The target is a putative homoserine dehydrogenase from Gammaproteobacteria.

Target sequence: MKRINVAICGFGRIGQQIAELLLNRSTYYKQKYQIDARLVGVCNSSSGLIDQEGLQASKWLDKTQYQAGLTEQKFLEQVQADVIIETGPSDYVTGGKGLFYLNYALTHNMNAIAVSKGALVLEGKN

Starting binder: EIELRDLSLAFLRRRVREVGERVRRGDFPVLSDDAASFLAFDALNLQPDDDSLVIVLFPDGEAIVLERTYDPERDRYRYYYVRMPYRVDRR

Computed backbone of the complex, before any changes:
Amino acid sequence: MKRINVAICGFGRIGQQIAELLLNRSTYYKQKYQIDARLVGVCNSSSGLIDQEGLQASKWLDKTQYQAGLTEQKFLEQVQADVIIETGPSDYVTGGKGLFYLNYALTHNMNAIAVSKGALVLEGKN
Amino acid sequence: EIELRDLSLAFLRRRVREVGERVRRGDFPVLSDDAASFLAFDALNLQPDDDSLVIVLFPDGEAIVLERTYDPERDRYRYYYVRMPYRVDRR
């Protein structure tokens, strides 16, 4: 069974729904696709959490568990993820940040999923 | 082939509508054994908008664009995907 470590960058409403989906569909992925998909990290604009054995809802709901500054470059350097999911809000919050996460993943041999409309627009070149 | 920084939602939706392959919900073709494809399909269905789009980028330069659109005449969703190359500008 193949283990896939997943990290979510952008942890608002959509990001938390994806985290819940990942936990709720774990058995389905194992049965149908023979994949053990685990959430190993989440971050927002200022903080993050990493647990390489797998995060549970009790941990990401506990505000005291977040490490200030564990975001962006620092987060990506510490999390050992196979898939990065970028779910940030529109361009205003993540700005070019969505593109930053996607570029990092693809230059470090990770798969990337862009769920935010801001990341999908990618019109920041001048 | 497209450059990652030149993507736009309008361009992606047009491309999917022009050349995308229709898929059935639940029968999304496994274009690889990668969990990113399966998770992207599930994430596509979580979005609240009637029309939603997710893109999966693989480090080998391939992308999969998934689209869900609402068909009001049939009162159901339609699903499309397209596989396309992309490139990261690495200057």

Every structure here is generated by a model, and every effect on binding is predicted from those structures rather than measured.

## Candidate 1: V56F

We begin with V56F, and the binder is predicted to bind more weakly. Val56, on the binder's first strand, rests against the target's Ile113. Phenylalanine keeps that contact and reaches Asn111, but the binder's Ala36 loses both of those partners and its Phe58 loses Asn111. The ring seems to crowd out its neighbours, so the starting design remains the running best.

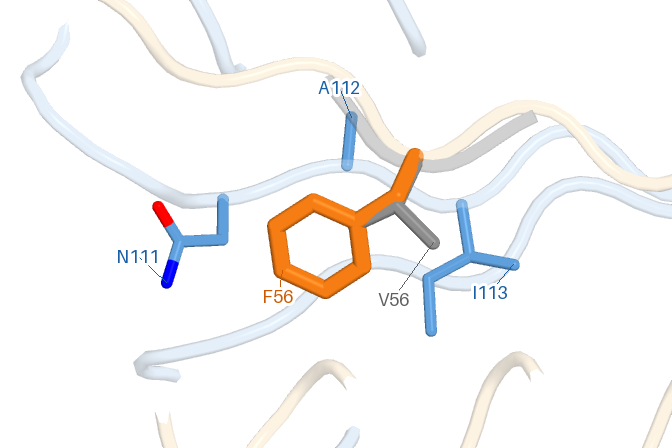
V56F beside the target's Asn111, Ala112 and Ile113, with the old side chain gray, the new one orange and target residues blue. These views use one predicted model apiece and draw its polar contacts as dashes; the discussion ignores those that don't recur across predictions.

## Candidate 2: I2E/S8T

With I2E/S8T, predicted affinity falls sharply. Both positions lie in the binder's opening loop, where Ile2 makes no lasting contact and Ser8 only grazes the target's Val121. The model cannot place this variant reliably, so we have no new contacts to inspect. The old ones don't explain the drop, and we set the pair aside.

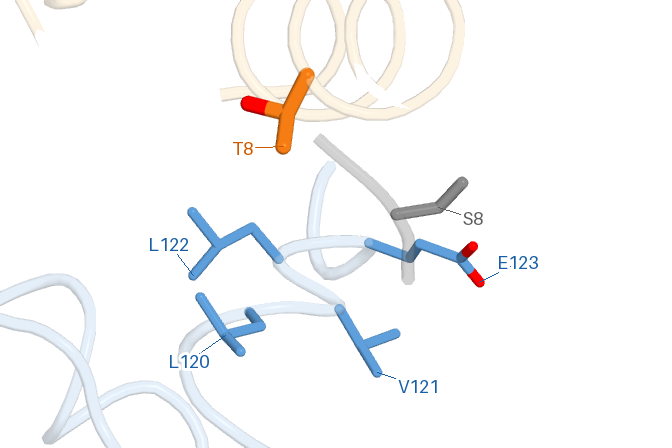
S8T near the target's Leu120 through Glu123, with the variant superimposed on the earlier design's pose.

## Candidate 3: L4E/P59Y

L4E/P59Y is less likely to bind, by the model. The binder's Leu4 touches Leu99 on a target helix, while Pro59, just past the binder's first strand, nestles against the target's Asn109, Met110 and Asn111. This variant's placement is also uncertain. A charge beside leucine could be costly, as could trading a compact, rigid proline for tyrosine, but we cannot separate the two. Neither is kept.

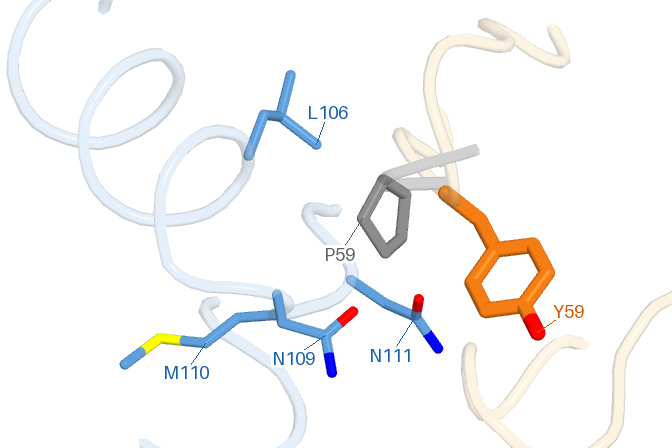
P59Y near the target's Leu106, Asn109, Met110 and Asn111, overlaid on the earlier design's pose.

## Candidate 4: F38I/A43L

Next comes F38I/A43L, which is predicted to bind much more tightly. Both mutations sit on the binder's second helix. Phe38 lies against the target's Tyr33 and Ile35, whereas isoleucine lies against Tyr29 and Tyr33. Ala43 meets the target's Ile18, and leucine extends to Ile85 as well. Elsewhere, the binder's Leu4 and Pro59 pick up the target's Leu106, while Gln47 slips off Val115.

Leucine plausibly fills hydrophobic space that alanine leaves empty, though the credit belongs to the pair. This becomes the running best.

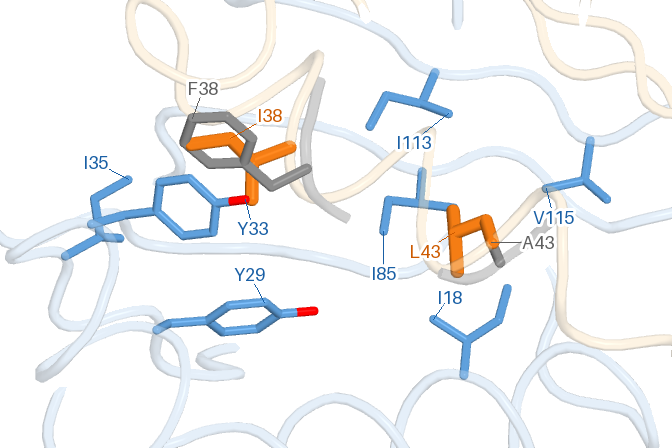
F38I/A43L among target residues including Ile18, Tyr29, Tyr33, Ile35 and Ile85.

## Candidate 5: S8N/L39W

Predicted affinity drops steeply with S8N/L39W. In the binder's opening loop, Ser8 brushes the target's Glu123, and asparagine finds no regular partner. On the second helix, Leu39 touches the target's Tyr29. Tryptophan hydrogen-bonds to that tyrosine and reaches toward Ile4, Val6, Leu22, Ala37, Val83 and Ile113.

That sounds attractive, but the binder moves. Its Ile38 and Asp42 lose their packing against Tyr29, and its Ala40 leaves Ile113. The large ring may gain its contacts at the expense of the helix's fit, although Asn8 could contribute. We keep neither mutation.

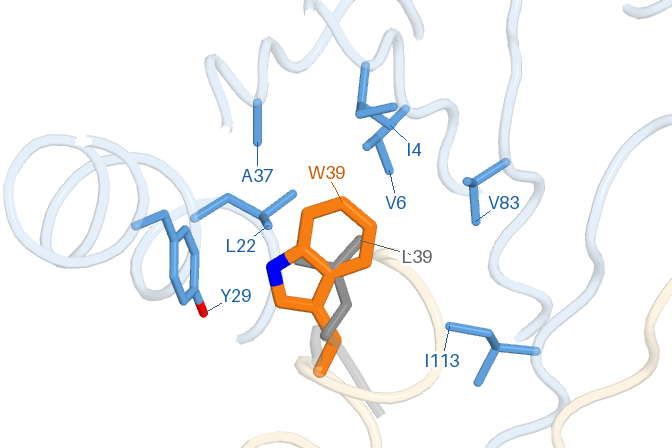
L39W among the target's Ile4, Val6, Leu22, Tyr29, Ala37, Val83 and Ile113.

## Candidate 6: L53N/V88M

L53N/V88M is predicted to bind more weakly. Leu53, on the binder's first strand, skims the target's Val115 and Ser116, and asparagine skims only Ser116. In the binder's tail, Val88 touches the target's Leu106, and methionine adds Asn103. The binder settles differently, however, with its Leu4 losing Leu102 and Asn103 and its Pro59 losing Leu106. Methionine may compete with Leu4 for space, or the polar strand substitution may be responsible. The running best is unchanged.

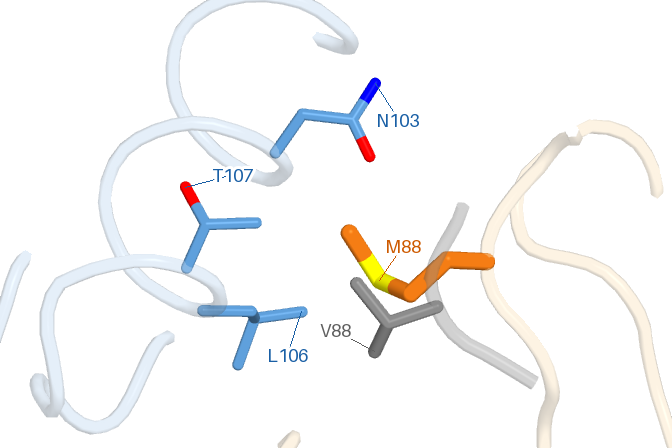
V88M beside the target's Asn103, Leu106 and Thr107.

## Candidate 7: L57V

The single mutation L57V makes the binder far less likely to bind, by the model. Leu57 pairs its backbone with Ala112 on a target strand and lays its side chain against Leu102 and Leu106 on a target helix. Valine preserves the hydrogen bond and the Leu106 contact but falls short of Leu102, and the binder's Pro59 also loses Leu106. Hydrophobic character alone is apparently not enough here; reach matters too. Leucine stays.

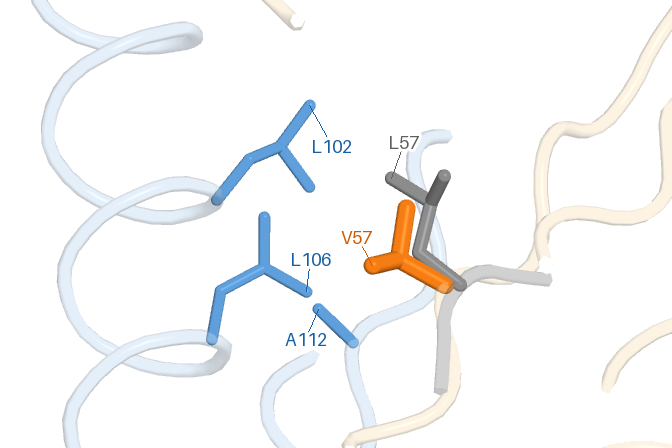
L57V with the target's Leu102, Leu106 and Ala112.

## Candidate 8: V88L

With V88L, predicted affinity rises. This position in the binder's tail touches the target's Leu106 both before and after the mutation, so the contacts don't explain the gain. Perhaps leucine covers that hydrophobic side chain more snugly than valine does. We carry V88L forward with F38I/A43L as the running best.

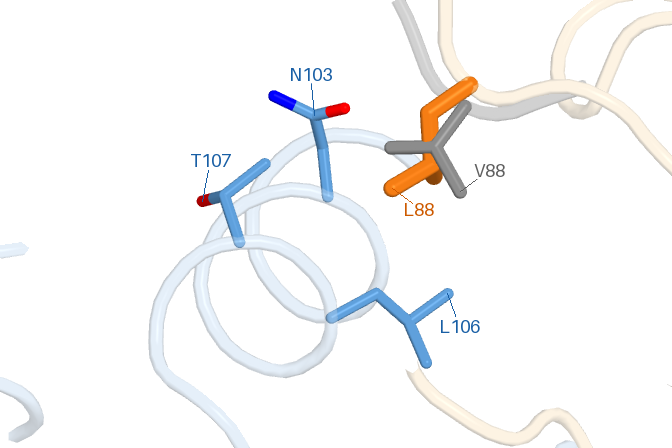
V88L next to the target's Asn103, Leu106 and Thr107.

## Candidate 9: Q47L/V56F

The combination Q47L/V56F is predicted to bind much more weakly. Position 47, in the loop after the binder's second helix, only grazes the target's Val115 and Ser116 with either side chain. On the strand, Phe56 again adds the target's Asn111 to Ile113. The binder's Leu43 gains Ile113 and Leu57 gains Ala112, but Ala36 loses Asn111, Ile38 loses Tyr29 and Ala40 loses Ile113. This resembles the crowding we suspected earlier, with no visible compensation from Leu47. Both are discarded.

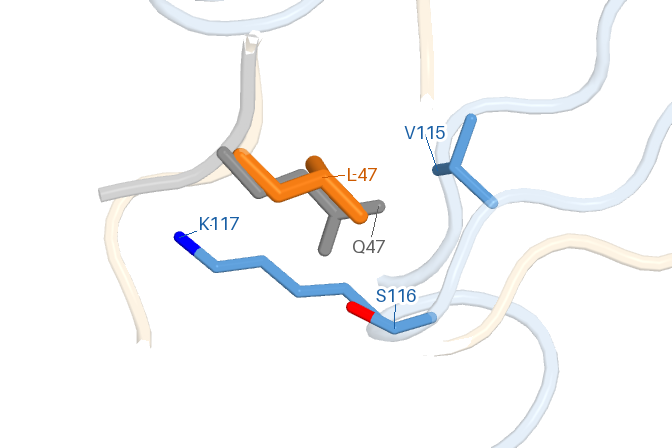
Q47L near the target's Val115, Ser116 and Lys117.

## Candidate 10: S8N/V54M

For S8N/V54M, predicted affinity falls. Neither serine nor asparagine at binder position 8 holds a contact. On the first strand, Val54 lightly touches the target's Ile113, Ala114 and Val115, and methionine presses more firmly on Val115. Meanwhile the binder repositions, and its second helix loses ground: Ile38 leaves the target's Tyr29, Leu43 leaves Ile85 and Leu46 leaves Ile18. The longer side chain may pry the helix away, though it is not tested alone. We stay with the running best.

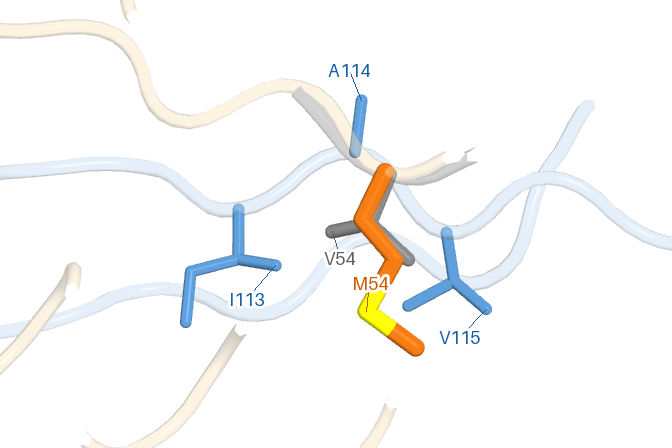
V54M beside the target's Ile113, Ala114 and Val115.

## Candidate 11: F58V

By the model, F58V is much less likely to bind. Phe58, on the binder's first strand, lies against the target's Asn111. Valine makes only glancing contact with Asn111 and Leu106, and the binder's Val56 loses Ile113. An aromatic ring offers a broad face to a neighbouring side chain, and it may also brace this end of the strand. We retain phenylalanine.

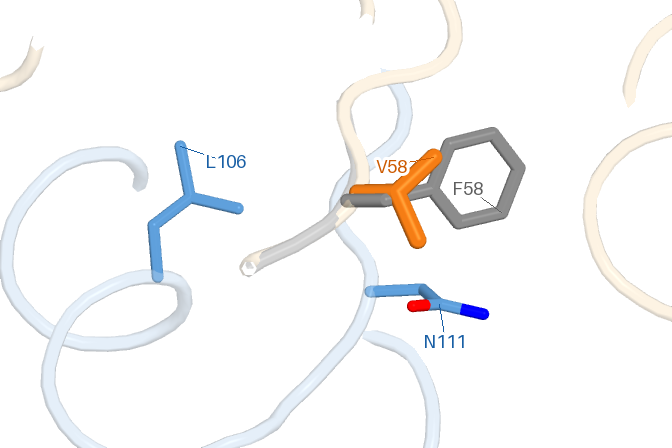
F58V with the target's Leu106 and Asn111.

## Candidate 12: V56F

Now V56F is made alone on the current running best, and it is predicted to bind more weakly. As before, the ring touches the target's Asn111 and Ile113, where valine touches only Ile113. The binder's Asp34 gains a hydrogen bond to Asn111, Leu39 gains Leu22 and Leu43 gains Ile113, yet Ala36 again loses Asn111. That loss recurs in every Phe56 candidate, which supports the idea of crowding. The milder drop here also hints that Q47L added to the cost in candidate 9. Valine stays.

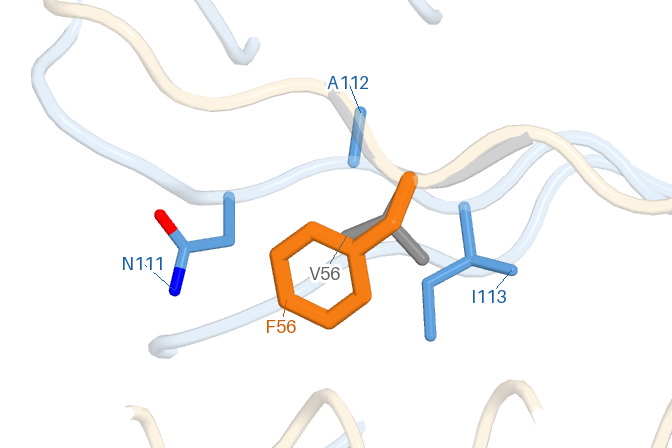
V56F against the target's Asn111, Ala112 and Ile113.

## Candidate 13: L46A

L46A leaves predicted affinity about the same. Leu46, at the end of the binder's second helix, touches the target's Gln17 and Ile18. Alanine merely brushes Leu21, and the binder's Val56 loses Ile113. These contacts evidently contribute little in this model, so a residue can sit at the interface without carrying it. The running best keeps its leucine.

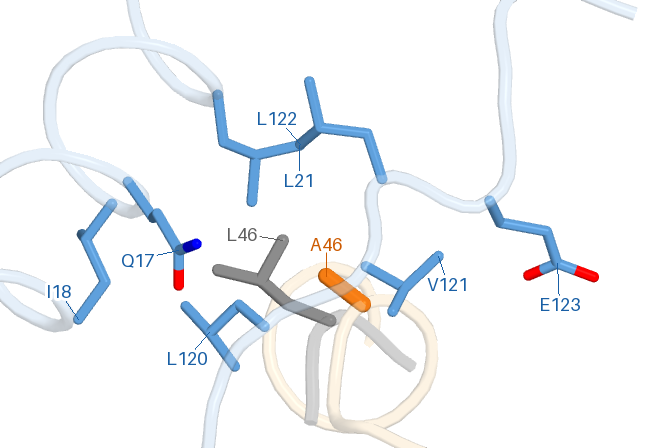
L46A near target residues including Gln17, Ile18 and Leu21.

## Candidate 14: I55D

A large fall in predicted affinity follows I55D. Ile55, on the binder's first strand, meets the target's Ala114 through both a backbone hydrogen bond and side-chain contact. Aspartate keeps only the hydrogen bond. The binder shifts, and although its Leu43 gains Ile113, its Leu4 comes away from the target's Leu102, Asn103 and Leu106. A charge is probably hard to accommodate on this nonpolar surface, and aspartate is also a poor strand former. The mutation is dropped.

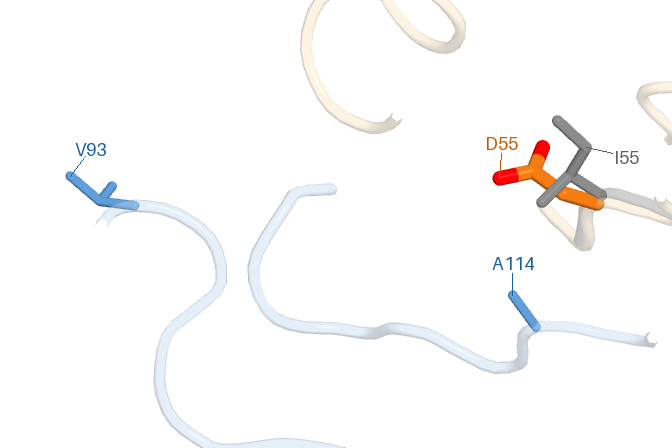
I55D beside the target's Val93 and Ala114.

## Candidate 15: L43N

L43N is predicted to bind far more weakly. From the binder's second helix, Leu43 reaches the target's Ile18 and Ile85, while asparagine only skims Ile18, Leu21 and Val115. The two side chains are similar in size, but an amide needs hydrogen-bond partners that these hydrocarbon groups cannot supply. This points to position 43 as an important hydrophobic anchor, without telling us how much of candidate 4's gain came from it. We keep Leu43.

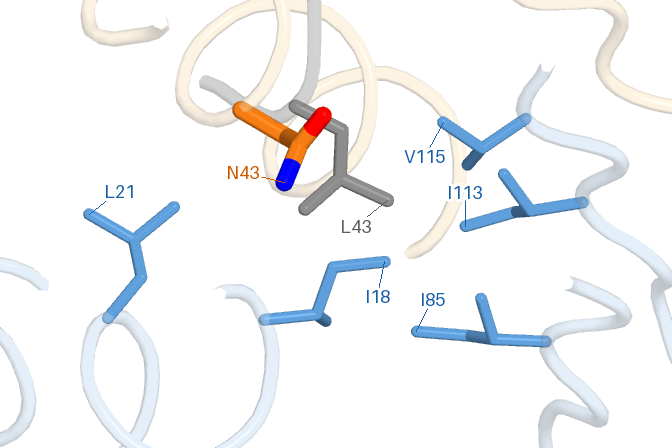
L43N among the target's Ile18, Leu21, Ile85, Ile113 and Val115.

## Candidate 16: A10L/L39I

The pair A10L/L39I is less likely to bind, by the model. Position 10, on the binder's first helix, has no consistent target contact as alanine or leucine. On the second helix, isoleucine at 39 retains leucine's contact with the target's Tyr29 and adds Leu22 and Ile113. But the binder moves, its Ile55 losing side-chain contact with Ala114, Val56 losing Ile113 and Pro59 losing Leu106. As with tryptophan, a different shape at 39 may disturb the wider fit, though both tests include a second mutation. Neither change is adopted.

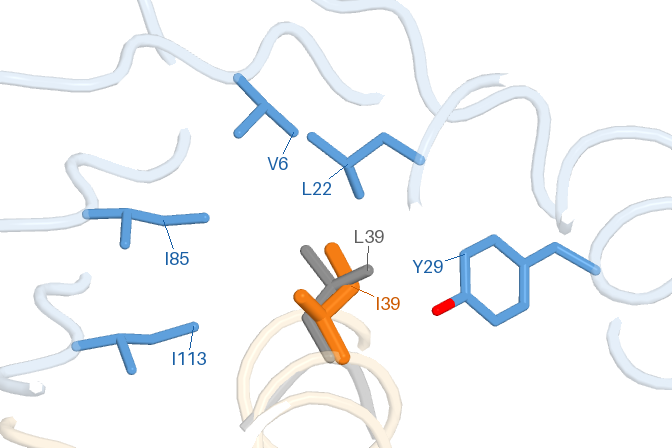
L39I with the target's Val6, Leu22, Tyr29, Ile85 and Ile113.

## Candidate 17: L9F

With L9F, predicted affinity is essentially unchanged. Leu9, on the binder's first helix, touches the target's Val121. Phenylalanine instead meets Tyr92, Val93, Ala114, Val115, Ser116 and Ala119. The position seems to tolerate either hydrophobic side chain, and the contacts don't reveal why the broader footprint earns nothing. The running best stands.

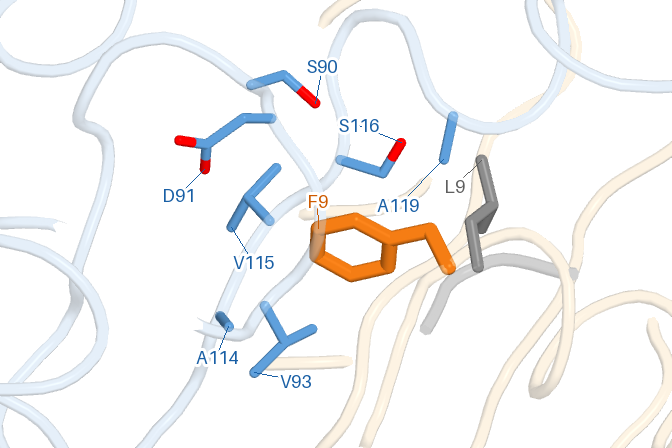
L9F among target residues including Val93, Ala114, Val115, Ser116 and Ala119.

## Candidate 18: I38P/Q47L

I38P/Q47L is predicted to bind more weakly. On the binder's second helix, Ile38 touches the target's Tyr29 and Tyr33, and proline keeps only Tyr33. In the following loop, leucine at 47 rests on the target's Val115, which glutamine just grazes. The binder's Leu39 gains Leu22, Ile85 and Ile113, while Ala36 loses Asn111. Proline lacks a backbone NH and may distort the helix, but Leu47 could share the responsibility. We keep neither.

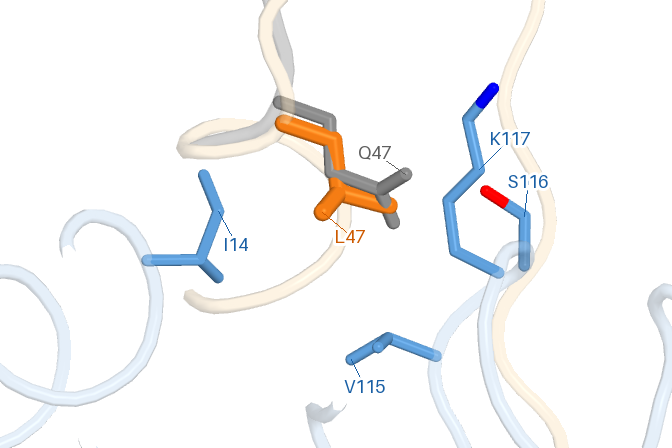
Q47L near the target's Ile14, Val115, Ser116 and Lys117.

## The resulting design

The best design overall is candidate 8, carrying F38I/A43L/V88L. It is predicted to bind much more tightly than the starting binder, and the model is confident about its interface.

Final binder: EIELRDLSLAFLRRRVREVGERVRRGDFPVLSDDAASILAFDLLNLQPDDDSLVIVLFPDGEAIVLERTYDPERDRYRYYYVRMPYRLDRR

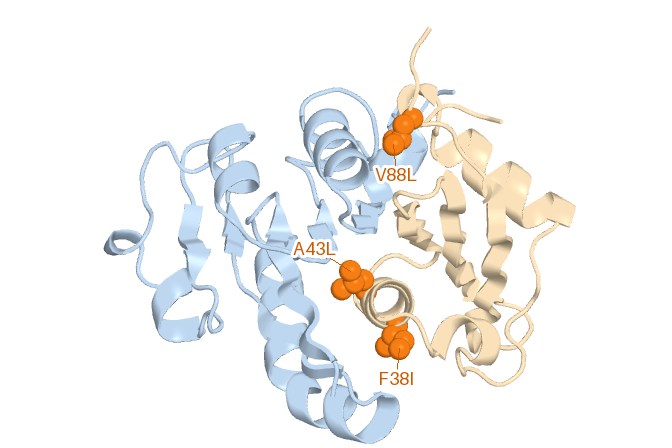
The whole final complex, with the target pale blue, the binder pale orange and the side chains that differ from the start as orange spheres.

So what does this target want? The predictions favor a binder strand running along the target's own, with backbone hydrogen bonds from binder positions 53, 55 and 57 to the target's Ser116, Ala114 and Ala112. On that strand, they favor nonpolar isoleucine at 55, compact valine at 56, leucine at 57 to reach the target's Leu102 and Leu106, and phenylalanine at 58 against its Asn111. The binder's Leu4, Pro59, Tyr86 and Leu88 also gather around Leu106, with leucine preferred to valine at 88.

On the second helix, the predictions favor leucine at 43 against the target's Ile18 and Ile85, together with isoleucine at 38 against Tyr29 and Tyr33. Leu39 is retained, as is Asp42, which forms a salt bridge with the target's Arg25 and a hydrogen bond with Tyr29 but is never varied. Binder positions 9 and 46 appear more forgiving.

The predictions argue against polar or charged side chains at 43 and 55, shortening 57 or 58, and an aromatic ring at 56. Less certainly, they discourage reshaping 39, lengthening 54 or putting proline at 38. Above all, they favor side chains that fit while leaving their neighbours in place, over ones that simply touch more of the target.